Researcher: The target is a DUF3846 domain-containing protein, or possibly one domain of it: MKLYEVGCIVKDVQPKNGEKISLEEAQALVDGYVELVHLNDDNILLCDEEGLLKHKPINTLATIQARGLGWKGSYLVGSVLFLKDKEF

The starting design is a 94-residue minibinder: NPGLTAEQARGIAAWLAEELAAGQTEEHLAYILRHQLNEGNLLLVAKKAVQYAFEQGSEKLMRSLRSILRRVKPEVADRVDEVFDGDPEEYLSQ

The two are predicted to dock like this:
């Protein structure tokens, strides 16, 4: 799974235990309460559900990646985790 | 070099074109990128933007991408101008 951070930073991330990332781990990575967005096929993303309220900066690479996977929204903000639905 | 890949830089250039077509302003797009691109990444995006606009055959797009990218980091706008003044065909292989 890949974490997209603001500033064009992309990191490979591994779950602490097994194949699935825990809610606690996901919340730490996105720095907030997790919102789940379904993408094309079995792809999902996780982001801070309050990211806009917190005025987090737009994440351009994450937005481009999500749109390439069928997302139709405007902009993603803050850190965004991309993974398969079976991994959460 | 943990910077942008060529594919990612081209993706940003294409994204700028899409946002312009959707009615976004050049100033807003520059503001969005200001906090995300260092100088090296900006220049790579500029090279891919020249290539992209050349492939689209659009002088209007070329001018718009130049205007946006000059505004991202005004302190290096002359280096962005040098990229846009260069030969687009030199960038096709990069």

Where do they meet?

Modeller: All structures and binding outcomes here are computed, not measured. The site spans target strand residues C8 to V10, loop residues P57 to N59, a helix bearing T60, L61, I64 and R67, and Y75 in another loop. The binder covers it with its first two helices and adjoining loops. Each trial swaps residues in the best binder so far, the incumbent, and is compared with it.

Researcher: What does Q24I do? In a binder loop, Q24 hydrogen-bonds to target Y75.

Modeller: Predicted affinity decreases sharply, and no reliable pose emerges. Isoleucine's side chain cannot form that hydrogen bond, which may explain the loss.

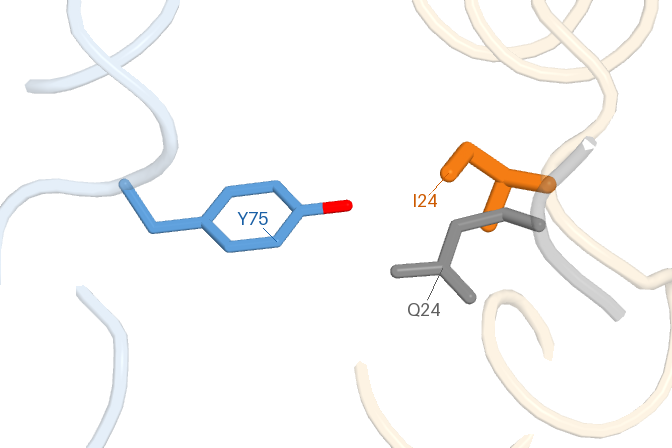
Q24I beside target Y75, with the old side chain gray, the new one orange and target residues blue. In every panel, a dashed line is a polar contact in that particular model; the discussion ignores those that don't recur across predictions.

Researcher: And L29I+I32K, in binder helix 2? L29 has no consistent target contact, while I32 rests against target I58.

Modeller: The pair is far inferior by the score, with the binder's placement uncertain. A charge beside hydrophobic target I58 is a plausible cause, but the swaps cannot be separated.

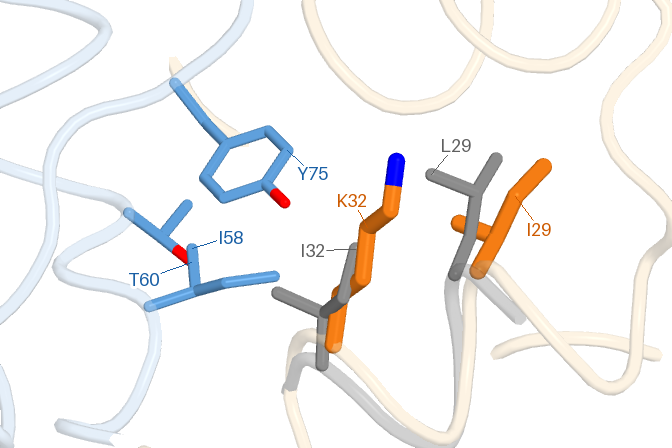
L29I+I32K with target I58, T60 and Y75.

Researcher: In binder helix 1, W15 lies against target T60, I64 and Y75. What about W15T?

Modeller: It is much less likely to bind, by the model, which finds no convincing complex. Threonine is probably too small to cover that largely nonpolar patch.

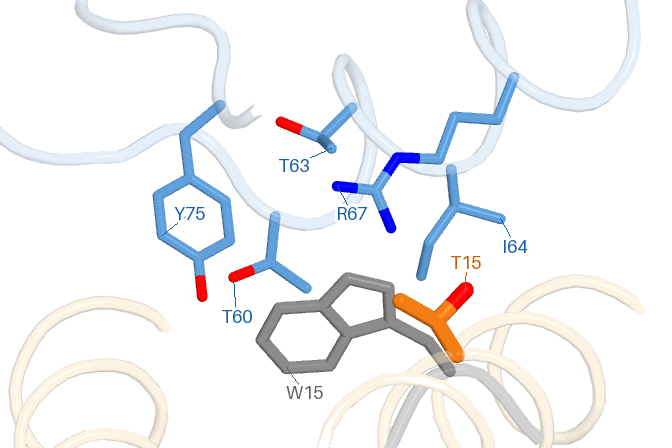
W15T overlaid on the earlier pose, with target T60, I64 and Y75.

Researcher: How does L4S+L37F fare? Both are in binder loops, where L4 contacts target C8 and L61, and L37 grazes that cysteine.

Modeller: Predicted affinity decreases steeply, and the pose is unresolved. Serine may give up useful hydrophobic packing, or phenylalanine may crowd its surroundings.

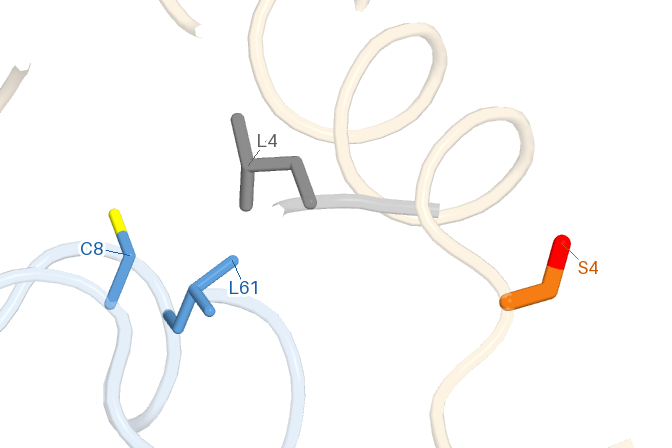
L4S overlaid on the earlier pose, with target C8 and L61.

Researcher: What about I12L+Q36N? I12, in helix 1, touches target L61 and I64. Q36, in helix 2, touches target G7 and hydrogen-bonds to the target's I58 and T60 backbone and T60 side chain.

Modeller: This design is inferior by the score. N36 keeps the hydrogen bonds and binder H35 gains contact with target P57, while L12 trades target L61 for T60. That shift could be the cost, though neither swap is isolated.

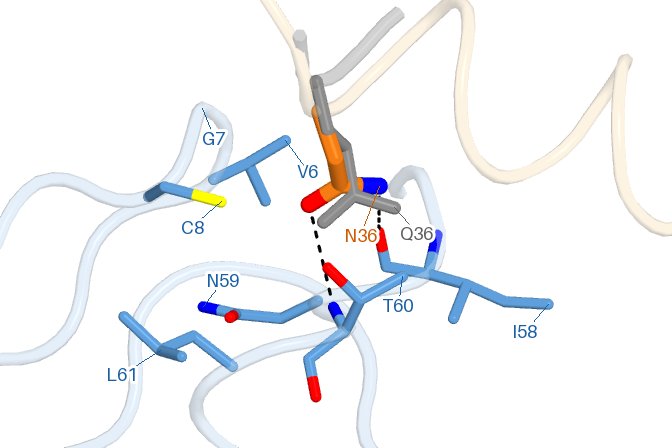
Q36N with target G7, I58 and T60.

Researcher: And W15L, replacing the ring that covers target T60, I64 and Y75?

Modeller: It is predicted to be strongly deleterious, leaving no trustworthy pose. Leucine is nonpolar, so hydrophobicity alone seems insufficient here.

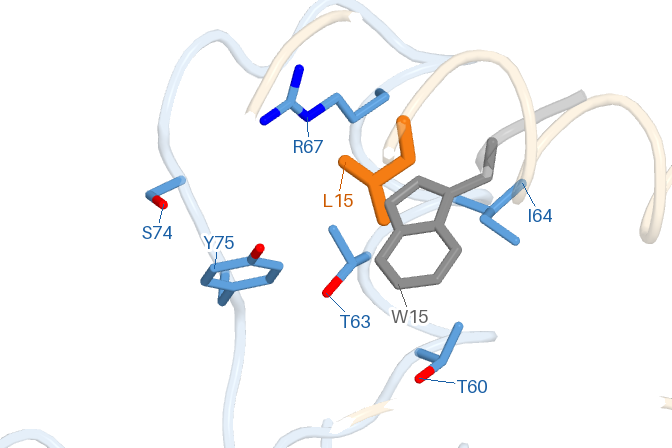
W15L with target T60, I64 and Y75.

Researcher: H28, in binder helix 2, makes no lasting contact with the target. What does H28R do?

Modeller: Predicted affinity increases, and H28R enters the incumbent. The arginine only brushes target I58, so the contacts do not explain the gain.

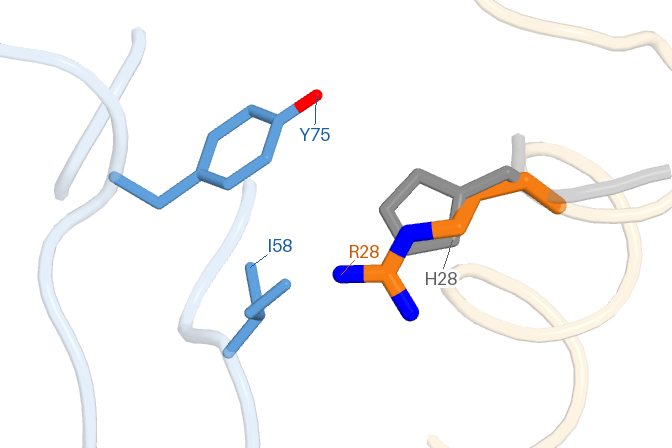
H28R with target I58 and Y75.

Researcher: What about E19Q+Q36H? E19, in helix 1, forms a salt bridge with target R67 and both hydrogen-bonds to and leans on target Y75. Q36 bonds to target I58 and T60.

Modeller: By the model, binding is much less likely, and no dependable arrangement appears. Glutamine lacks the charge for the salt bridge, and histidine may fit the backbone bonds poorly. Either could be responsible.

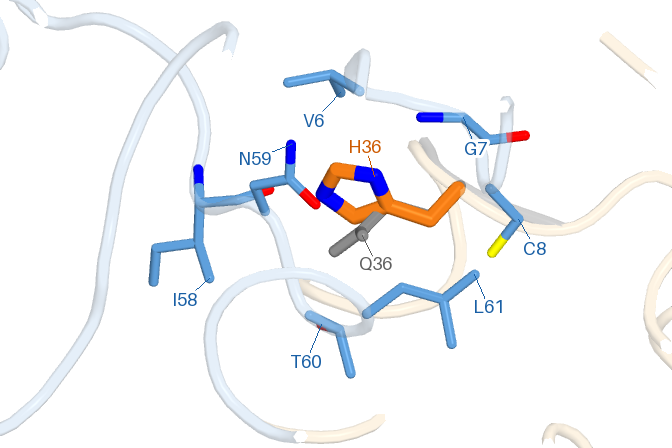
Q36H overlaid on the earlier pose, with target I58, N59 and T60.

Researcher: And E19L alone, at that contact with target R67 and Y75?

Modeller: There is a large decrease in predicted affinity, with no settled pose. Leucine offers neither charge nor a hydrogen-bonding side chain, suggesting that glutamate's polar interactions matter.

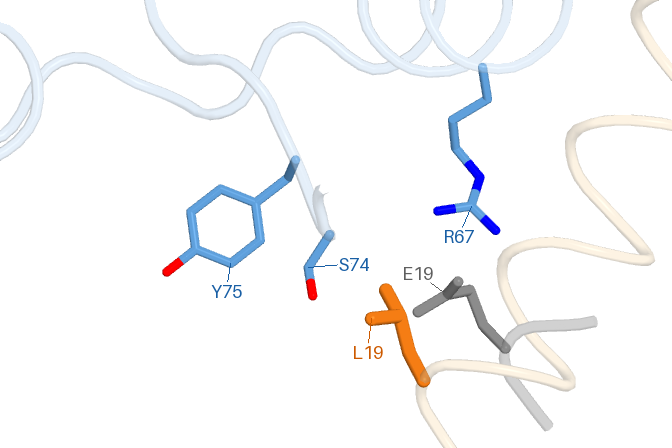
E19L with target R67, S74 and Y75.

Researcher: In the incumbent, I32 sits against target I58 and Y75. How does I32Y compare?

Modeller: By the score, it is inferior. Tyrosine reaches the same partners, but binder I12 loses contact with target I64. The larger ring may alter how the helices sit.

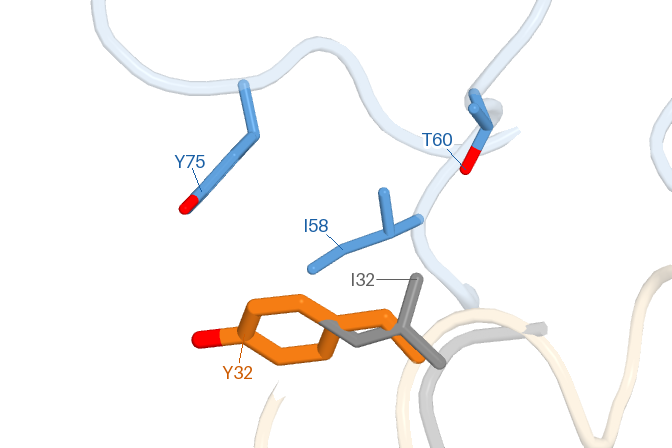
I32Y with target I58, T60 and Y75.

Researcher: What happens with W15F, on the patch formed by target T60, I64 and Y75?

Modeller: It is predicted to be beneficial and joins H28R in the incumbent. Phenylalanine retains those contacts. Given the threonine and leucine results, the patch seems to favor an aromatic face, and the smaller ring may fit more easily. Binder I12 loses target I64 here too, so that loss alone is unlikely to explain the I32Y result.

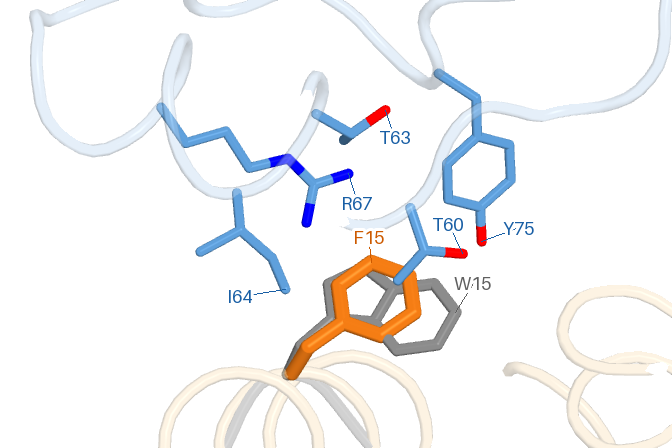
W15F with target T60, I64 and Y75.

Researcher: And Q36L, replacing the amide that bonds to target I58 and T60?

Modeller: Predicted affinity decreases greatly. Leucine nestles against target C8 and T60, but the hydrogen bonds are gone. Covering polar backbone groups without giving them a partner is probably costly.

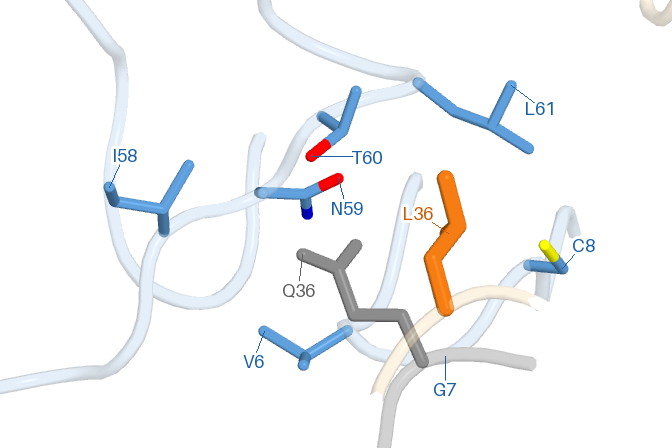
Q36L with target C8, I58 and T60.

Researcher: What about G11A+Q36N? G11, in helix 1, just skims target I64, and Q36 has its bonds to target I58 and T60.

Modeller: The pair is superior by the score, and both swaps are carried forward. A11 remains a marginal contact and N36 preserves the hydrogen bonds, while binder N1 and H35 now meet target I9 and P57, respectively. Alanine may steady the helix, and the shorter amide may draw helix 2 closer. Neither earns sole credit, especially as Q36N was also in the inferior I12L+Q36N design.

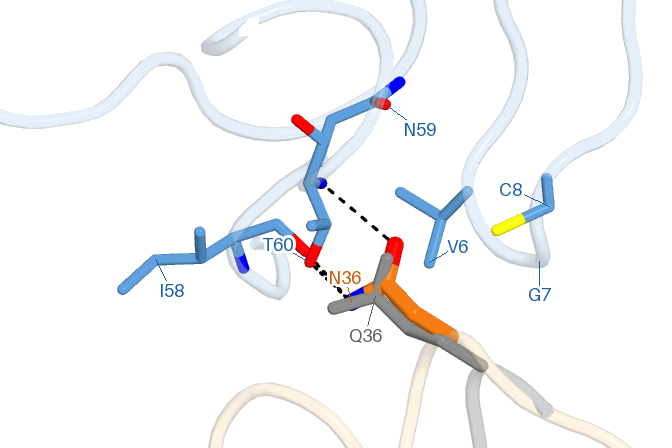
Q36N with target I58, N59 and T60.

Researcher: How does E19F fare, where glutamate engages target R67 and Y75?

Modeller: The model makes it far less likely to bind. F19 lies against target I58 and Y75, but the salt bridge disappears, as does binder Q24's bond to that tyrosine. Helix 1 contacts also shift: binder F15 leaves target I64 and gains T63 and R67, and binder I12 loses target L61. As with E19L, a nonpolar group apparently cannot replace the carboxylate.

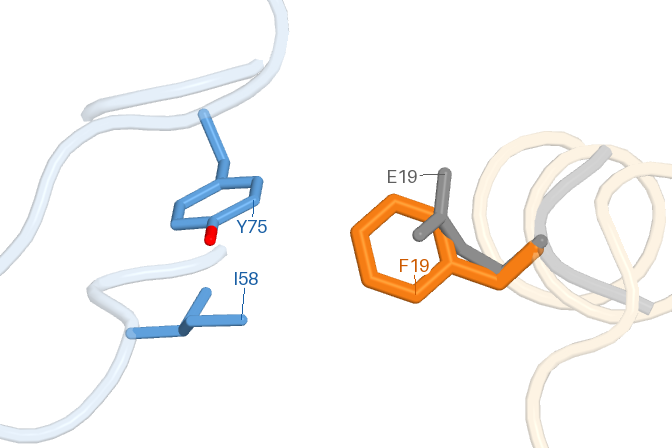
E19F with target I58 and Y75, the old binder overlaid on the new pose.

Researcher: And Q8D+F15D, in helix 1? Q8 touches target L61, and F15 covers target T60, I64 and Y75.

Modeller: Together they are predicted to be highly deleterious, and the binder cannot be placed reliably. Replacing the ring with a charge is a likely cause, consistent with the other swaps there, though Q8D may contribute.

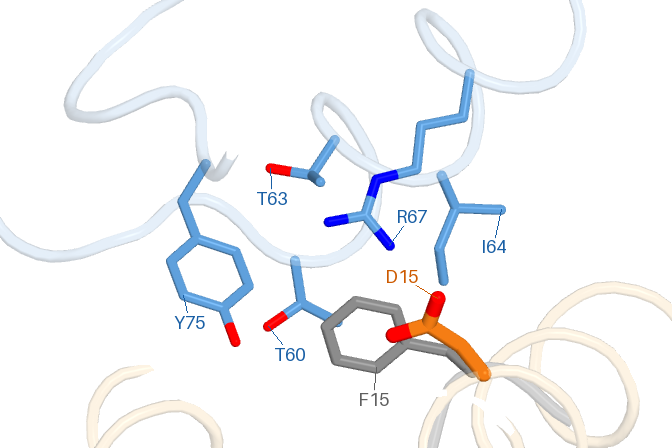
F15D overlaid on the earlier pose, with target T60, I64 and Y75.

Researcher: F54, in binder helix 3, has no stable target contact. What does F54K do?

Modeller: It is predicted to be about neutral, and the incumbent keeps F54. Lysine finds no regular partner either, presumably because the position lies outside the interface.

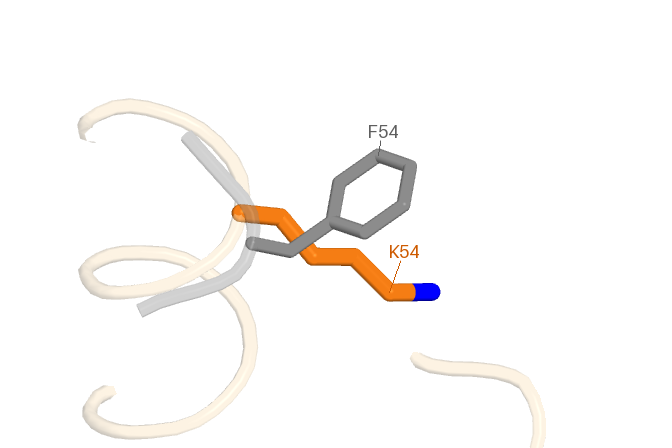
F54K, with no target residue near enough to be drawn.

Researcher: What about I32V, next to target I58 and Y75?

Modeller: It is far inferior by the score. Valine keeps target I58 but loses Y75, and binder H35 parts from target P57. With the tyrosine result, this suggests a narrow size preference in which even one carbon matters.

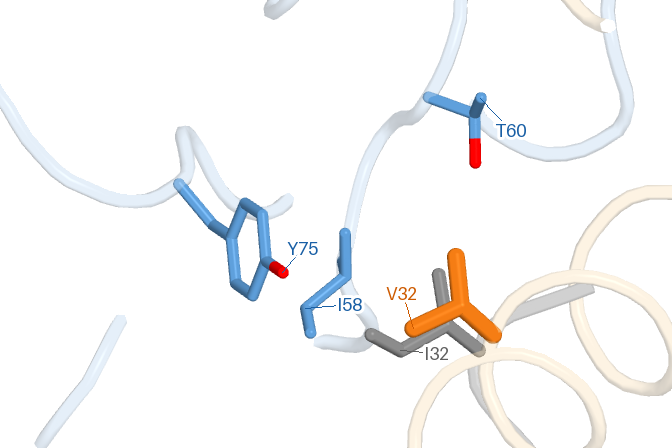
I32V with target I58, T60 and Y75.

Researcher: And F15L, where the ring meets target T60, I64 and Y75?

Modeller: Predicted affinity decreases markedly, with no credible pose. This echoes W15L and supports the inference that the patch needs a flat ring.

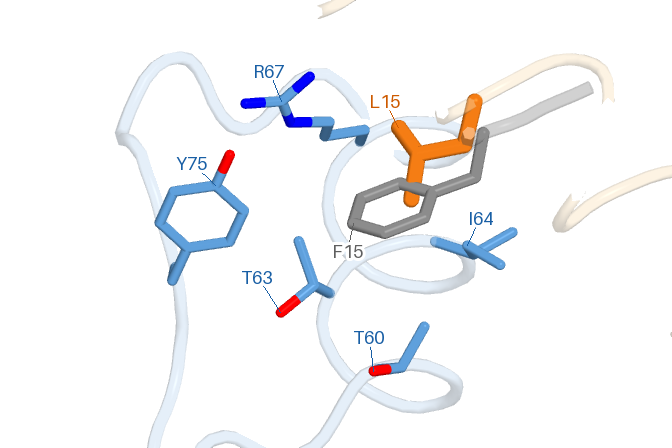
F15L with target T60, I64 and Y75.

Researcher: The incumbent's I12 currently contacts both target L61 and I64. What does I12K do?

Modeller: Binding becomes much less likely, by the model, and the complex is poorly defined. Lysine would probably bury a charge against those nonpolar side chains.

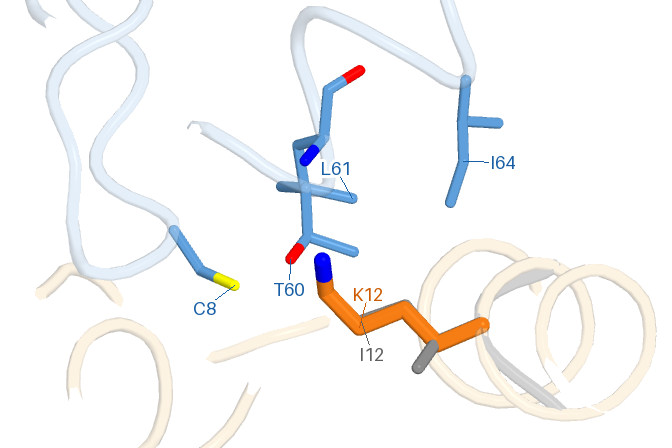
I12K overlaid on the earlier pose, with target L61 and I64.

Researcher: Which design is best overall?

Modeller: The one carrying G11A+W15F+H28R+Q36N, which is far superior to the start by the score and has a confidently predicted interface: NPGLTAEQARAIAAFLAEELAAGQTEERLAYILRHNLNEGNLLLVAKKAVQYAFEQGSEKLMRSLRSILRRVKPEVADRVDEVFDGDPEEYLSQ

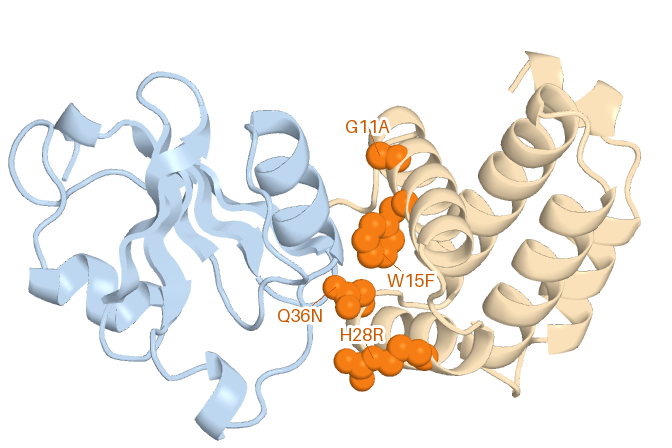
The final complex, with the target pale blue, the binder pale orange and the side chains of G11A+W15F+H28R+Q36N as orange spheres.

Researcher: What does this target want from a binder?

Modeller: The predictions favor a closely fitted hydrophobic center. That means an aromatic ring at binder position 15, preferably phenylalanine, over target T60, I64 and Y75. It is flanked by isoleucine at 12, against target L61 and I64, and isoleucine at 32, against target I58 and Y75.

Around that center, they favor specific polar partners: glutamate at 19 for target R67 and Y75, glutamine at 24 for the same tyrosine, and an amide at 36 for the target backbone at I58 and T60. Binder R28 is favored for unclear reasons, while the evidence for L4 and A11 comes only from paired swaps.

The predictions argue against nonaromatic residues at binder position 15, lysine in the hydrophobic center, shrinking or enlarging I32, and nonpolar replacements at 19, 24 or 36.